# Mutating a nanobody against a Paenibacillus DUF6188 family protein

Target, a DUF6188 family protein from Paenibacillus (possibly a single domain): MQRNTSNINFVSVIGQKVNEINRMYPILILDDGHLTIECPWRLRKGNRVIVGQPETKIEDKKDKAFLEFEEALVGNTIKDIIHYEDISDLSVAFDGDVYLDLFHDSSWYEGWQLQGPGSFFVVSTPGGGYSHWKED

Starting nanobody, numbered sequentially rather than by an antibody scheme: QVKLEESGGGLVQAGGSLRLSCAASGRIFKIFPMGWFRQTPGKERELVAAIDRGSGRTHYADSVKGRFTISRDNAKSTVYLQMNSLKPEDTAVYYCAALLNLGRPIYWGPGTQVTVSS

Structure prediction before any mutation:
Amino acid sequence: MQRNTSNINFVSVIGQKVNEINRMYPILILDDGHLTIECPWRLRKGNRVIVGQPETKIEDKKDKAFLEFEEALVGNTIKDIIHYEDISDLSVAFDGDVYLDLFHDSSWYEGWQLQGPGSFFVVSTPGGGYSHWKED
Amino acid sequence: QVKLEESGGGLVQAGGSLRLSCAASGRIFKIFPMGWFRQTPGKERELVAAIDRGSGRTHYADSVKGRFTISRDNAKSTVYLQMNSLKPEDTAVYYCAALLNLGRPIYWGPGTQVTVSS
């Protein structure tokens, strides 16, 4: 099954490094931008799930879950980004065969926000749409 | 680690002026809108002023509009609050903050005391 990807040009975000992670949402703090995650997510290496959002919702598992998340991503570099325009799922590829998948799941809340250099900004909107600003 | 640090607080007479500075780590300054909050004893911190991460848009609490000006110096990764026509009710601890959506603070400075005597 093939899903349509959006026409968003992610070239200015590709090559950004993750410098630190704020666990609150979480937020990936990039060289010049951020990825704020307020929707379900999973972290993979290839086709194997390393850690997902459910582990962060369990009090005695959340610290380990965030450590695994941070160990895979802090210092890593964005290699590619795929935005599925049908419902605004996002897949972010990093070096080392590492992938972060975000799933927009709310009719009421925003799911994720991606800010890059200059005026680049994309947000998944309630219901699975999106809004985007081009770097030009 | 300290990501934001305020300076410029102190004691001033009513009608006077002060300028607060907030030095931010370059990455935090570059990525997020910045704001100033203030807190008096027994009350929650309240937003005083905010400025977006570009050159641009500002927002002010009604109680300070026309008297306070937020600005930024991108070369120094510093945000300022110019406070003019100060009143005793402006007495508070002033905090610099980095903001997320809808003015939600995610990083705070340690705060600086401003005291306005009558």

Every structure and every effect on binding below comes from computer prediction, not from measurement.

## Round 1: Leu100Tyr

Leu100Tyr, in CDR3, is predicted to impair binding severely. The leucine only grazes target His34 and Thr36, yet with tyrosine the nanobody cannot be placed reliably on the target. A lightly engaged side chain may still lack room to become a bulky, rigid ring.

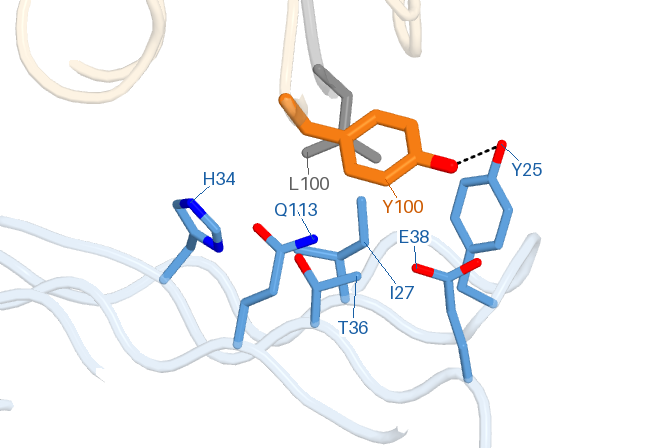
Leu100Tyr near target His34, Thr36 and Gln113, with the old side chain gray, the new one orange and target residues blue. Here and below, any dashes link polar atoms that lie close in one sampled model; the description keeps to bonds found in a majority of the models.

## Round 2: Leu100Phe

With Leu100Phe, predicted affinity is lower than for the starting design. The light contacts with target His34 and Thr36 again give way to an uncertain placement. Phenylalanine lacks tyrosine's hydroxyl, so the ring they share is the likelier problem.

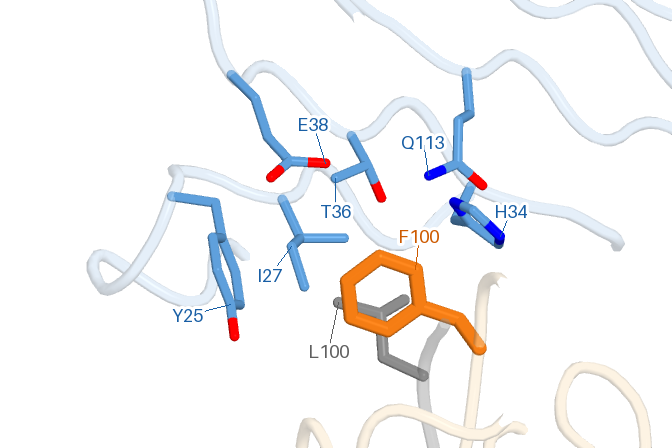
Leu100Phe among target Tyr25, His34, Thr36 and Gln113.

## Round 3: Tyr107His

The CDR3 variant Tyr107His is predicted to bind worse. Tyr107 brushes target Asn22 and Ile29, while the histidine variant has no dependable binding geometry. The smaller, more polar ring may cover this patch less well, though such faint contacts explain little.

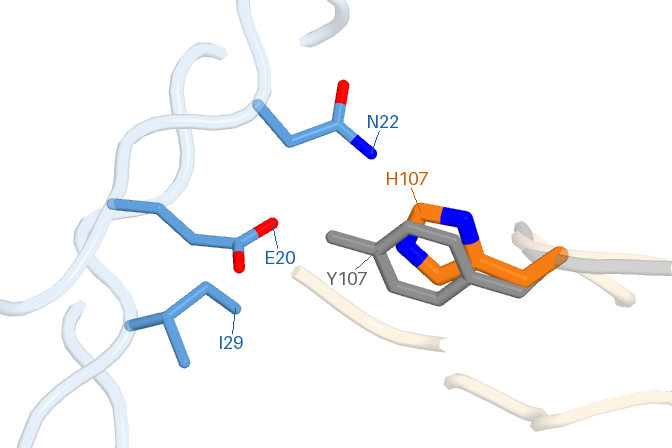
Tyr107His laid onto the earlier design's pose, beside target Glu20, Asn22 and Ile29.

## Round 4: Gly103Tyr

Gly103Tyr is predicted to improve binding, and this variant becomes the incumbent. Neither residue at this CDR3 position keeps contact with the target, but binder Ile106 now rests against target Ile27. Replacing a flexible glycine may steady the loop and so encourage that hydrophobic pairing.

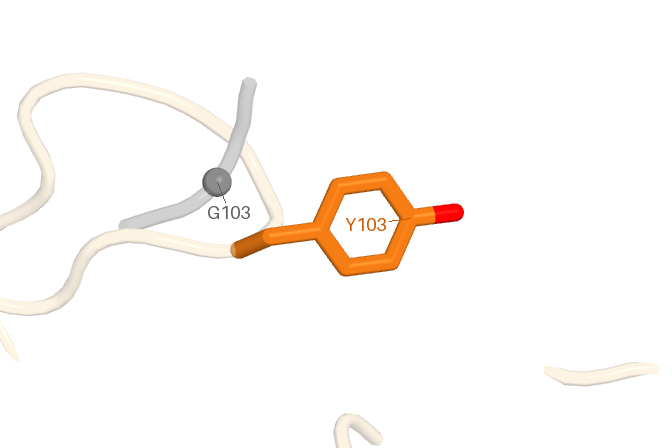
Gly103Tyr, with the old binder laid onto the new pose and no target residue close enough to draw.

## Round 5: Asn101Asp

The modelled interaction gets stronger with Asn101Asp, which is carried forward alongside Tyr103. In the starting design this CDR3 asparagine hydrogen-bonds to target Gln113, but in the incumbent it has no lasting target contact, and neither does aspartate. The contacts don't explain the gain; an effect of the negative charge on the loop is one possibility.

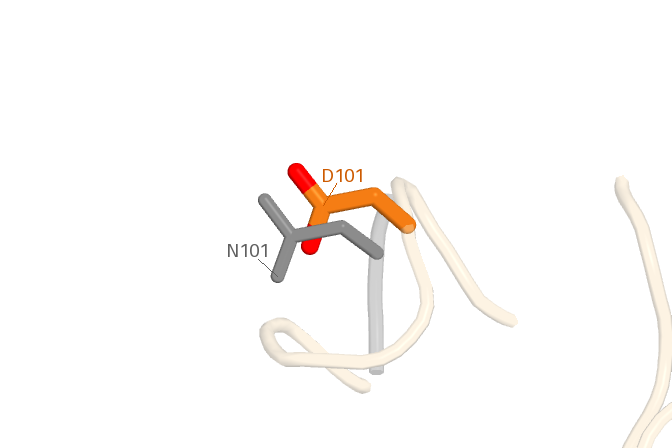
Asn101Asp, with no target residue near enough to show.

## Round 6: Arg104His

Arg104His, also in CDR3, is predicted to be very harmful. Arginine forms a salt bridge with target Glu38, whereas histidine merely skims target Tyr25. Being shorter and mostly uncharged, it probably cannot replace that ion pair.

The losses spread further. The salt bridge from binder Lys3 to target Glu20 disappears, as do the hydrogen bonds from the backbones of binder Ile31 and Ile106 to target Gln115 and Asn22, respectively.

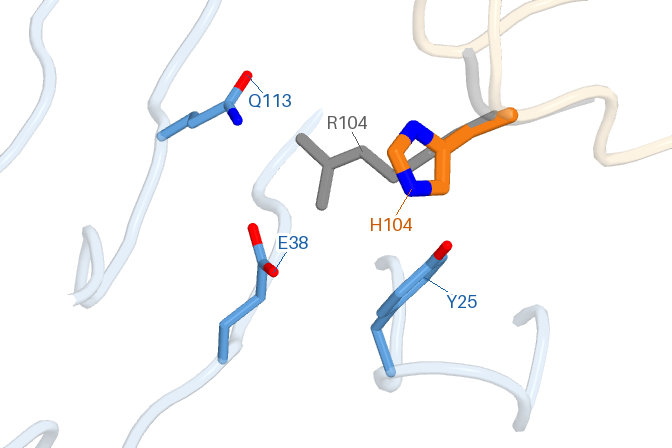
Arg104His with target Tyr25, Glu38 and Gln113.

## Round 7: Arg27Asn

Arg27Asn, in CDR1, leaves predicted affinity about the same, so the incumbent stays. Arginine lies against target Asn19 and Ile29, hydrogen-bonds to Asn19 and the Asp31 backbone, and forms a salt bridge with Asp31. Asparagine instead hydrogen-bonds to the target backbone at Leu30 and Asp31.

Binder Val2 gains contact with target Glu20, while binder Lys3 and Lys30 lose their salt bridges to target Glu20 and Asp32. The new contacts seem to offset the lost ones.

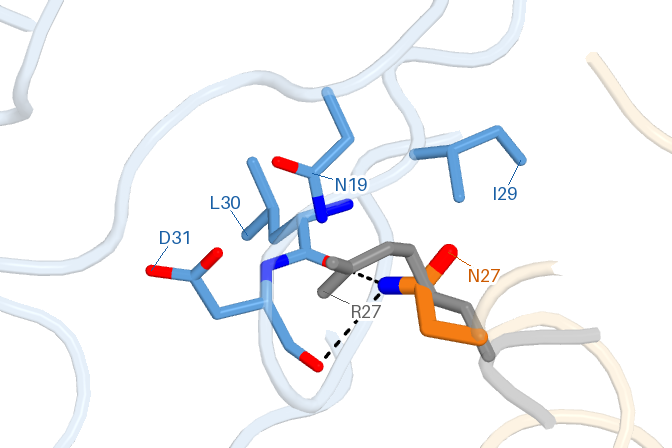
Arg27Asn beside target Asn19, Ile29, Leu30 and Asp31.

## Round 8: Leu100Phe

Retried with Tyr103 and Asp101 present, Leu100Phe is predicted to bind far worse. The incumbent's leucine now sits against target Tyr25, while the phenylalanine variant finds no convincing placement. The neighbouring CDR3 mutations apparently do not help a ring fit.

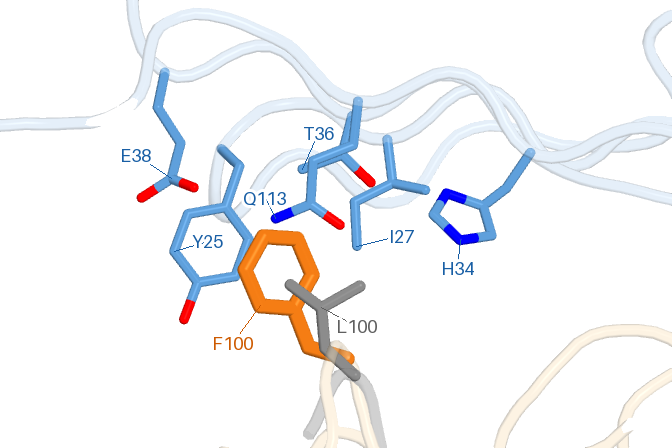
Leu100Phe with target Tyr25, Ile27, His34 and Thr36.

## Round 9: Ile31Val

Ile31Val, in CDR1, weakens the modelled interaction. Valine still contacts target Gly33 and His34, but the hydrogen bond from this position's backbone to target Gln115 is gone, along with the one from binder Arg53 to Gln115. Binder Arg27 also gives up its hydrogen bond to target Asn19 and its packing with Ile29, settling against Asp31. Isoleucine's extra carbon may help seat the whole loop.

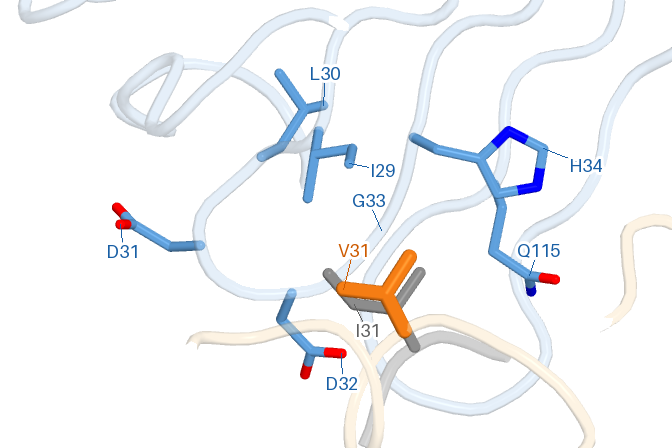
Ile31Val near target Gly33, His34 and Gln115.

## Round 10: Leu100Tyr

Predicted affinity is much lower when Leu100Tyr is made in the current incumbent. Leucine's contact with target Tyr25 gives way to a complex with no well-defined arrangement, again suggesting a poor fit for aromatic shapes.

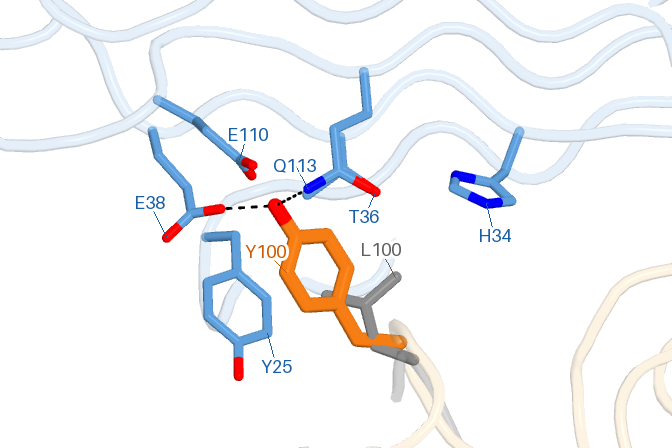
Leu100Tyr among target Tyr25, Thr36, Glu38 and Glu110.

## Round 11: Gly54Leu

Gly54Leu, in CDR2, is predicted to be helpful and joins Tyr103 and Asp101 in the incumbent. Glycine makes no consistent contact, whereas leucine reaches target Ser119. The added side chain probably extends the buried surface over this target loop.

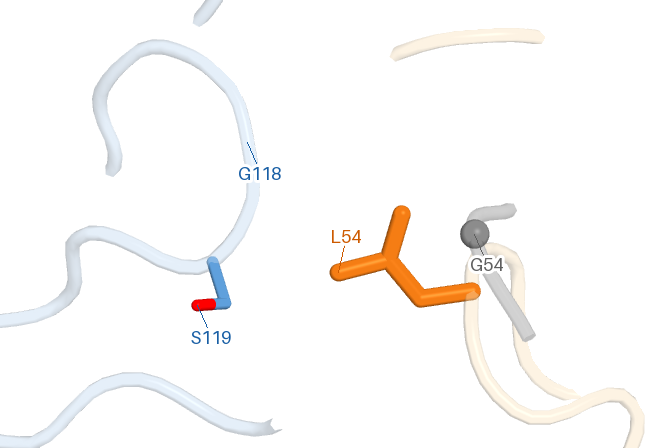
Gly54Leu beside target Gly118 and Ser119.

## Round 12: Phe32Leu

The modelled interaction gets much weaker with Phe32Leu in CDR1. Phenylalanine lies across target Ile29 and His34, while leucine keeps only a glancing contact with His34. Hydrophobicity alone seems insufficient here, and a broad, flat ring may be needed to span both strand residues.

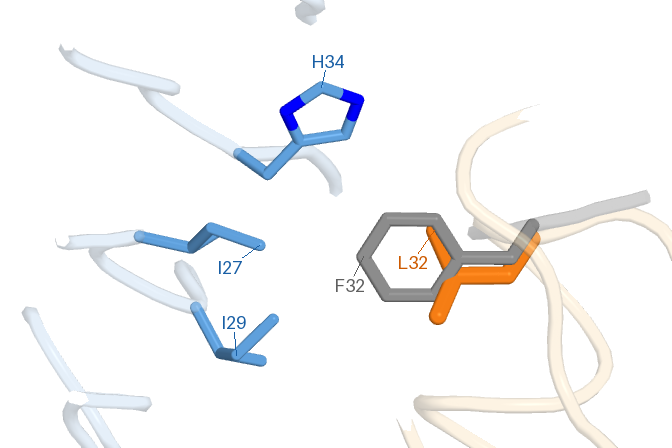
Phe32Leu with target Ile27, Ile29 and His34.

## Round 13: Leu100Phe

With Leu54 in place, Leu100Phe is predicted to impair binding greatly. This time the contacts can be compared: leucine nestles against target Tyr25 and Thr36, while phenylalanine keeps Thr36 but trades Tyr25 for Gln113. The ring can therefore be accommodated, but seemingly in a less favorable position.

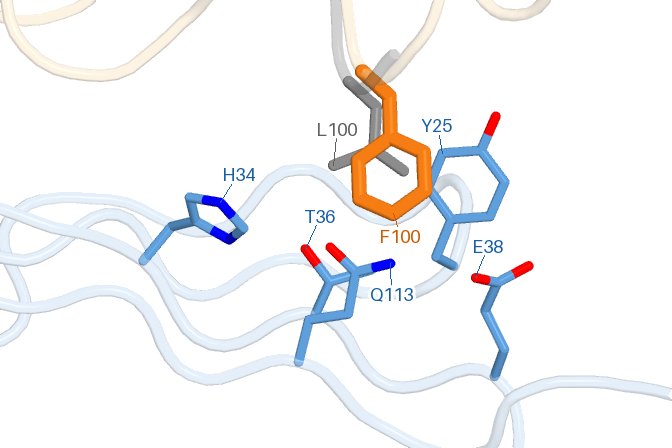
Leu100Phe near target Tyr25, Thr36 and Gln113.

## Round 14: Ile106Asp

Ile106Asp, in CDR3, sharply lowers predicted affinity. Isoleucine meets target Ile27 with its side chain and hydrogen-bonds to target Asn22 through its backbone; the aspartate variant cannot be positioned with confidence. Burying a charge against a hydrophobic residue is costly, which is the likely cause.

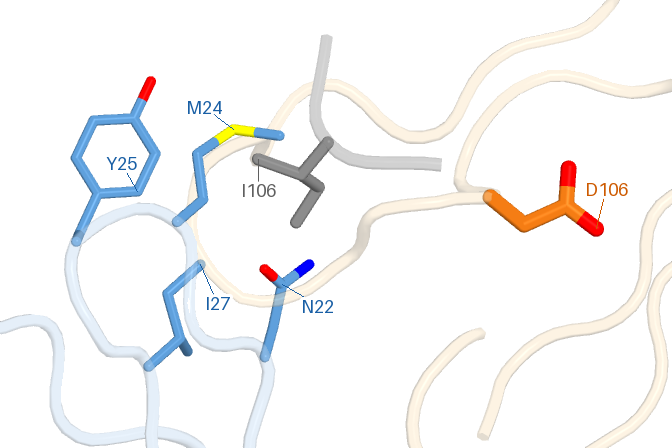
Ile106Asp laid onto the earlier design's pose, with target Asn22, Met24, Tyr25 and Ile27.

## Round 15: Lys30Asn

Lys30Asn, in CDR1, is predicted to be harmful. Lysine lies against target Asp32 and forms a salt bridge with it, while asparagine holds no stable contact, presumably because it lacks both reach and charge. Binder Tyr107 also loses its hydrogen bond to target Glu20.

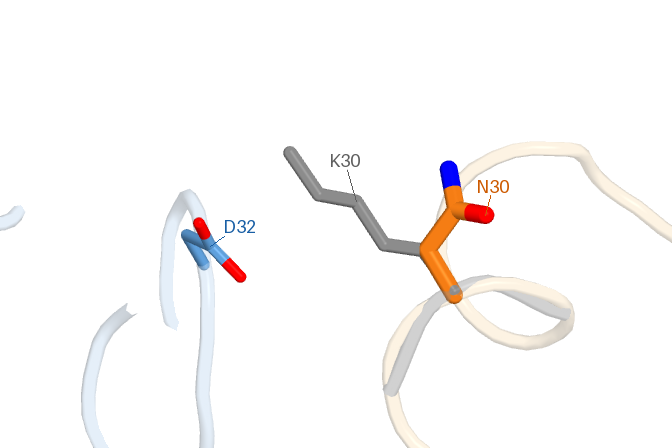
Lys30Asn beside target Asp32.

## Round 16: Ser55Gln

Ser55Gln, in CDR2, is predicted to be harmless but brings no clear gain, so it is not kept. Serine has no regular partner on the target, and glutamine only just reaches target Glu135, probably too lightly to matter.

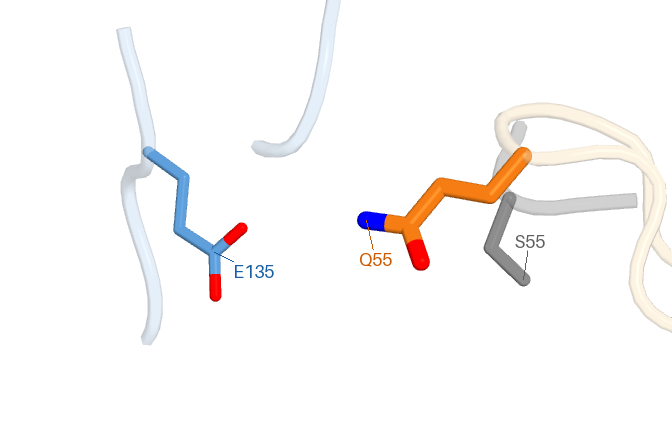
Ser55Gln near target Glu135.

## The final design

The best design is Gly54Leu/Asn101Asp/Gly103Tyr, from round 11. It is predicted to bind far better than the starting nanobody, with moderate confidence in the modelled interface.

Final sequence: QVKLEESGGGLVQAGGSLRLSCAASGRIFKIFPMGWFRQTPGKERELVAAIDRLSGRTHYADSVKGRFTISRDNAKSTVYLQMNSLKPEDTAVYYCAALLDLYRPIYWGPGTQVTVSS

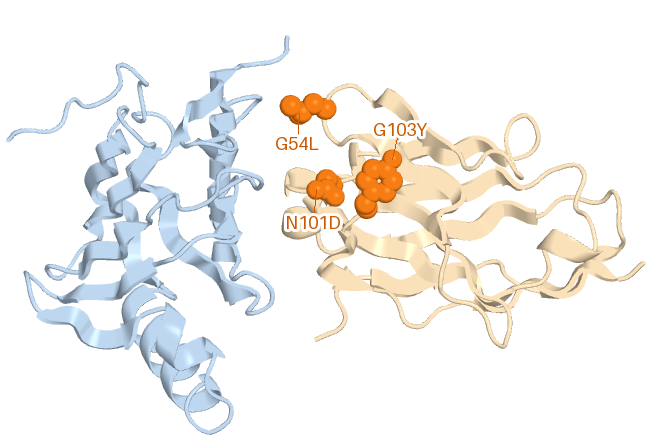
The final complex, with the target pale blue, the binder pale orange and the Gly54Leu/Asn101Asp/Gly103Tyr side chains as orange spheres.

## What this target wants from a binder

The predictions favor closely fitted hydrophobic side chains: aromatic Phe32 over target Ile29 and His34, and aliphatic Leu100 against target Tyr25 and Thr36, Ile106 against target Ile27, and Ile31 against target Gly33 and His34.

They also favor long, positive side chains facing the target's acids, chiefly Arg104 with Glu38 and also Lys30 with Asp32. In the final model, binder Lys3 and Tyr107 engage target Glu20, and binder Arg53 engages target Gln115 and Gly118, though Lys3 and Arg53 are never mutated.

The predicted gains come from outside that core: Leu54 adds contact with target Ser119, while Tyr103 and Asp101 seem to help indirectly. Binder position 27 tolerates asparagine, and position 55 tolerates glutamine.

The predictions argue most strongly against phenylalanine or tyrosine at binder position 100, leucine at 32, histidine at 104 and aspartate at 106. Valine at 31, asparagine at 30 and histidine at 107 carry smaller but clear predicted costs.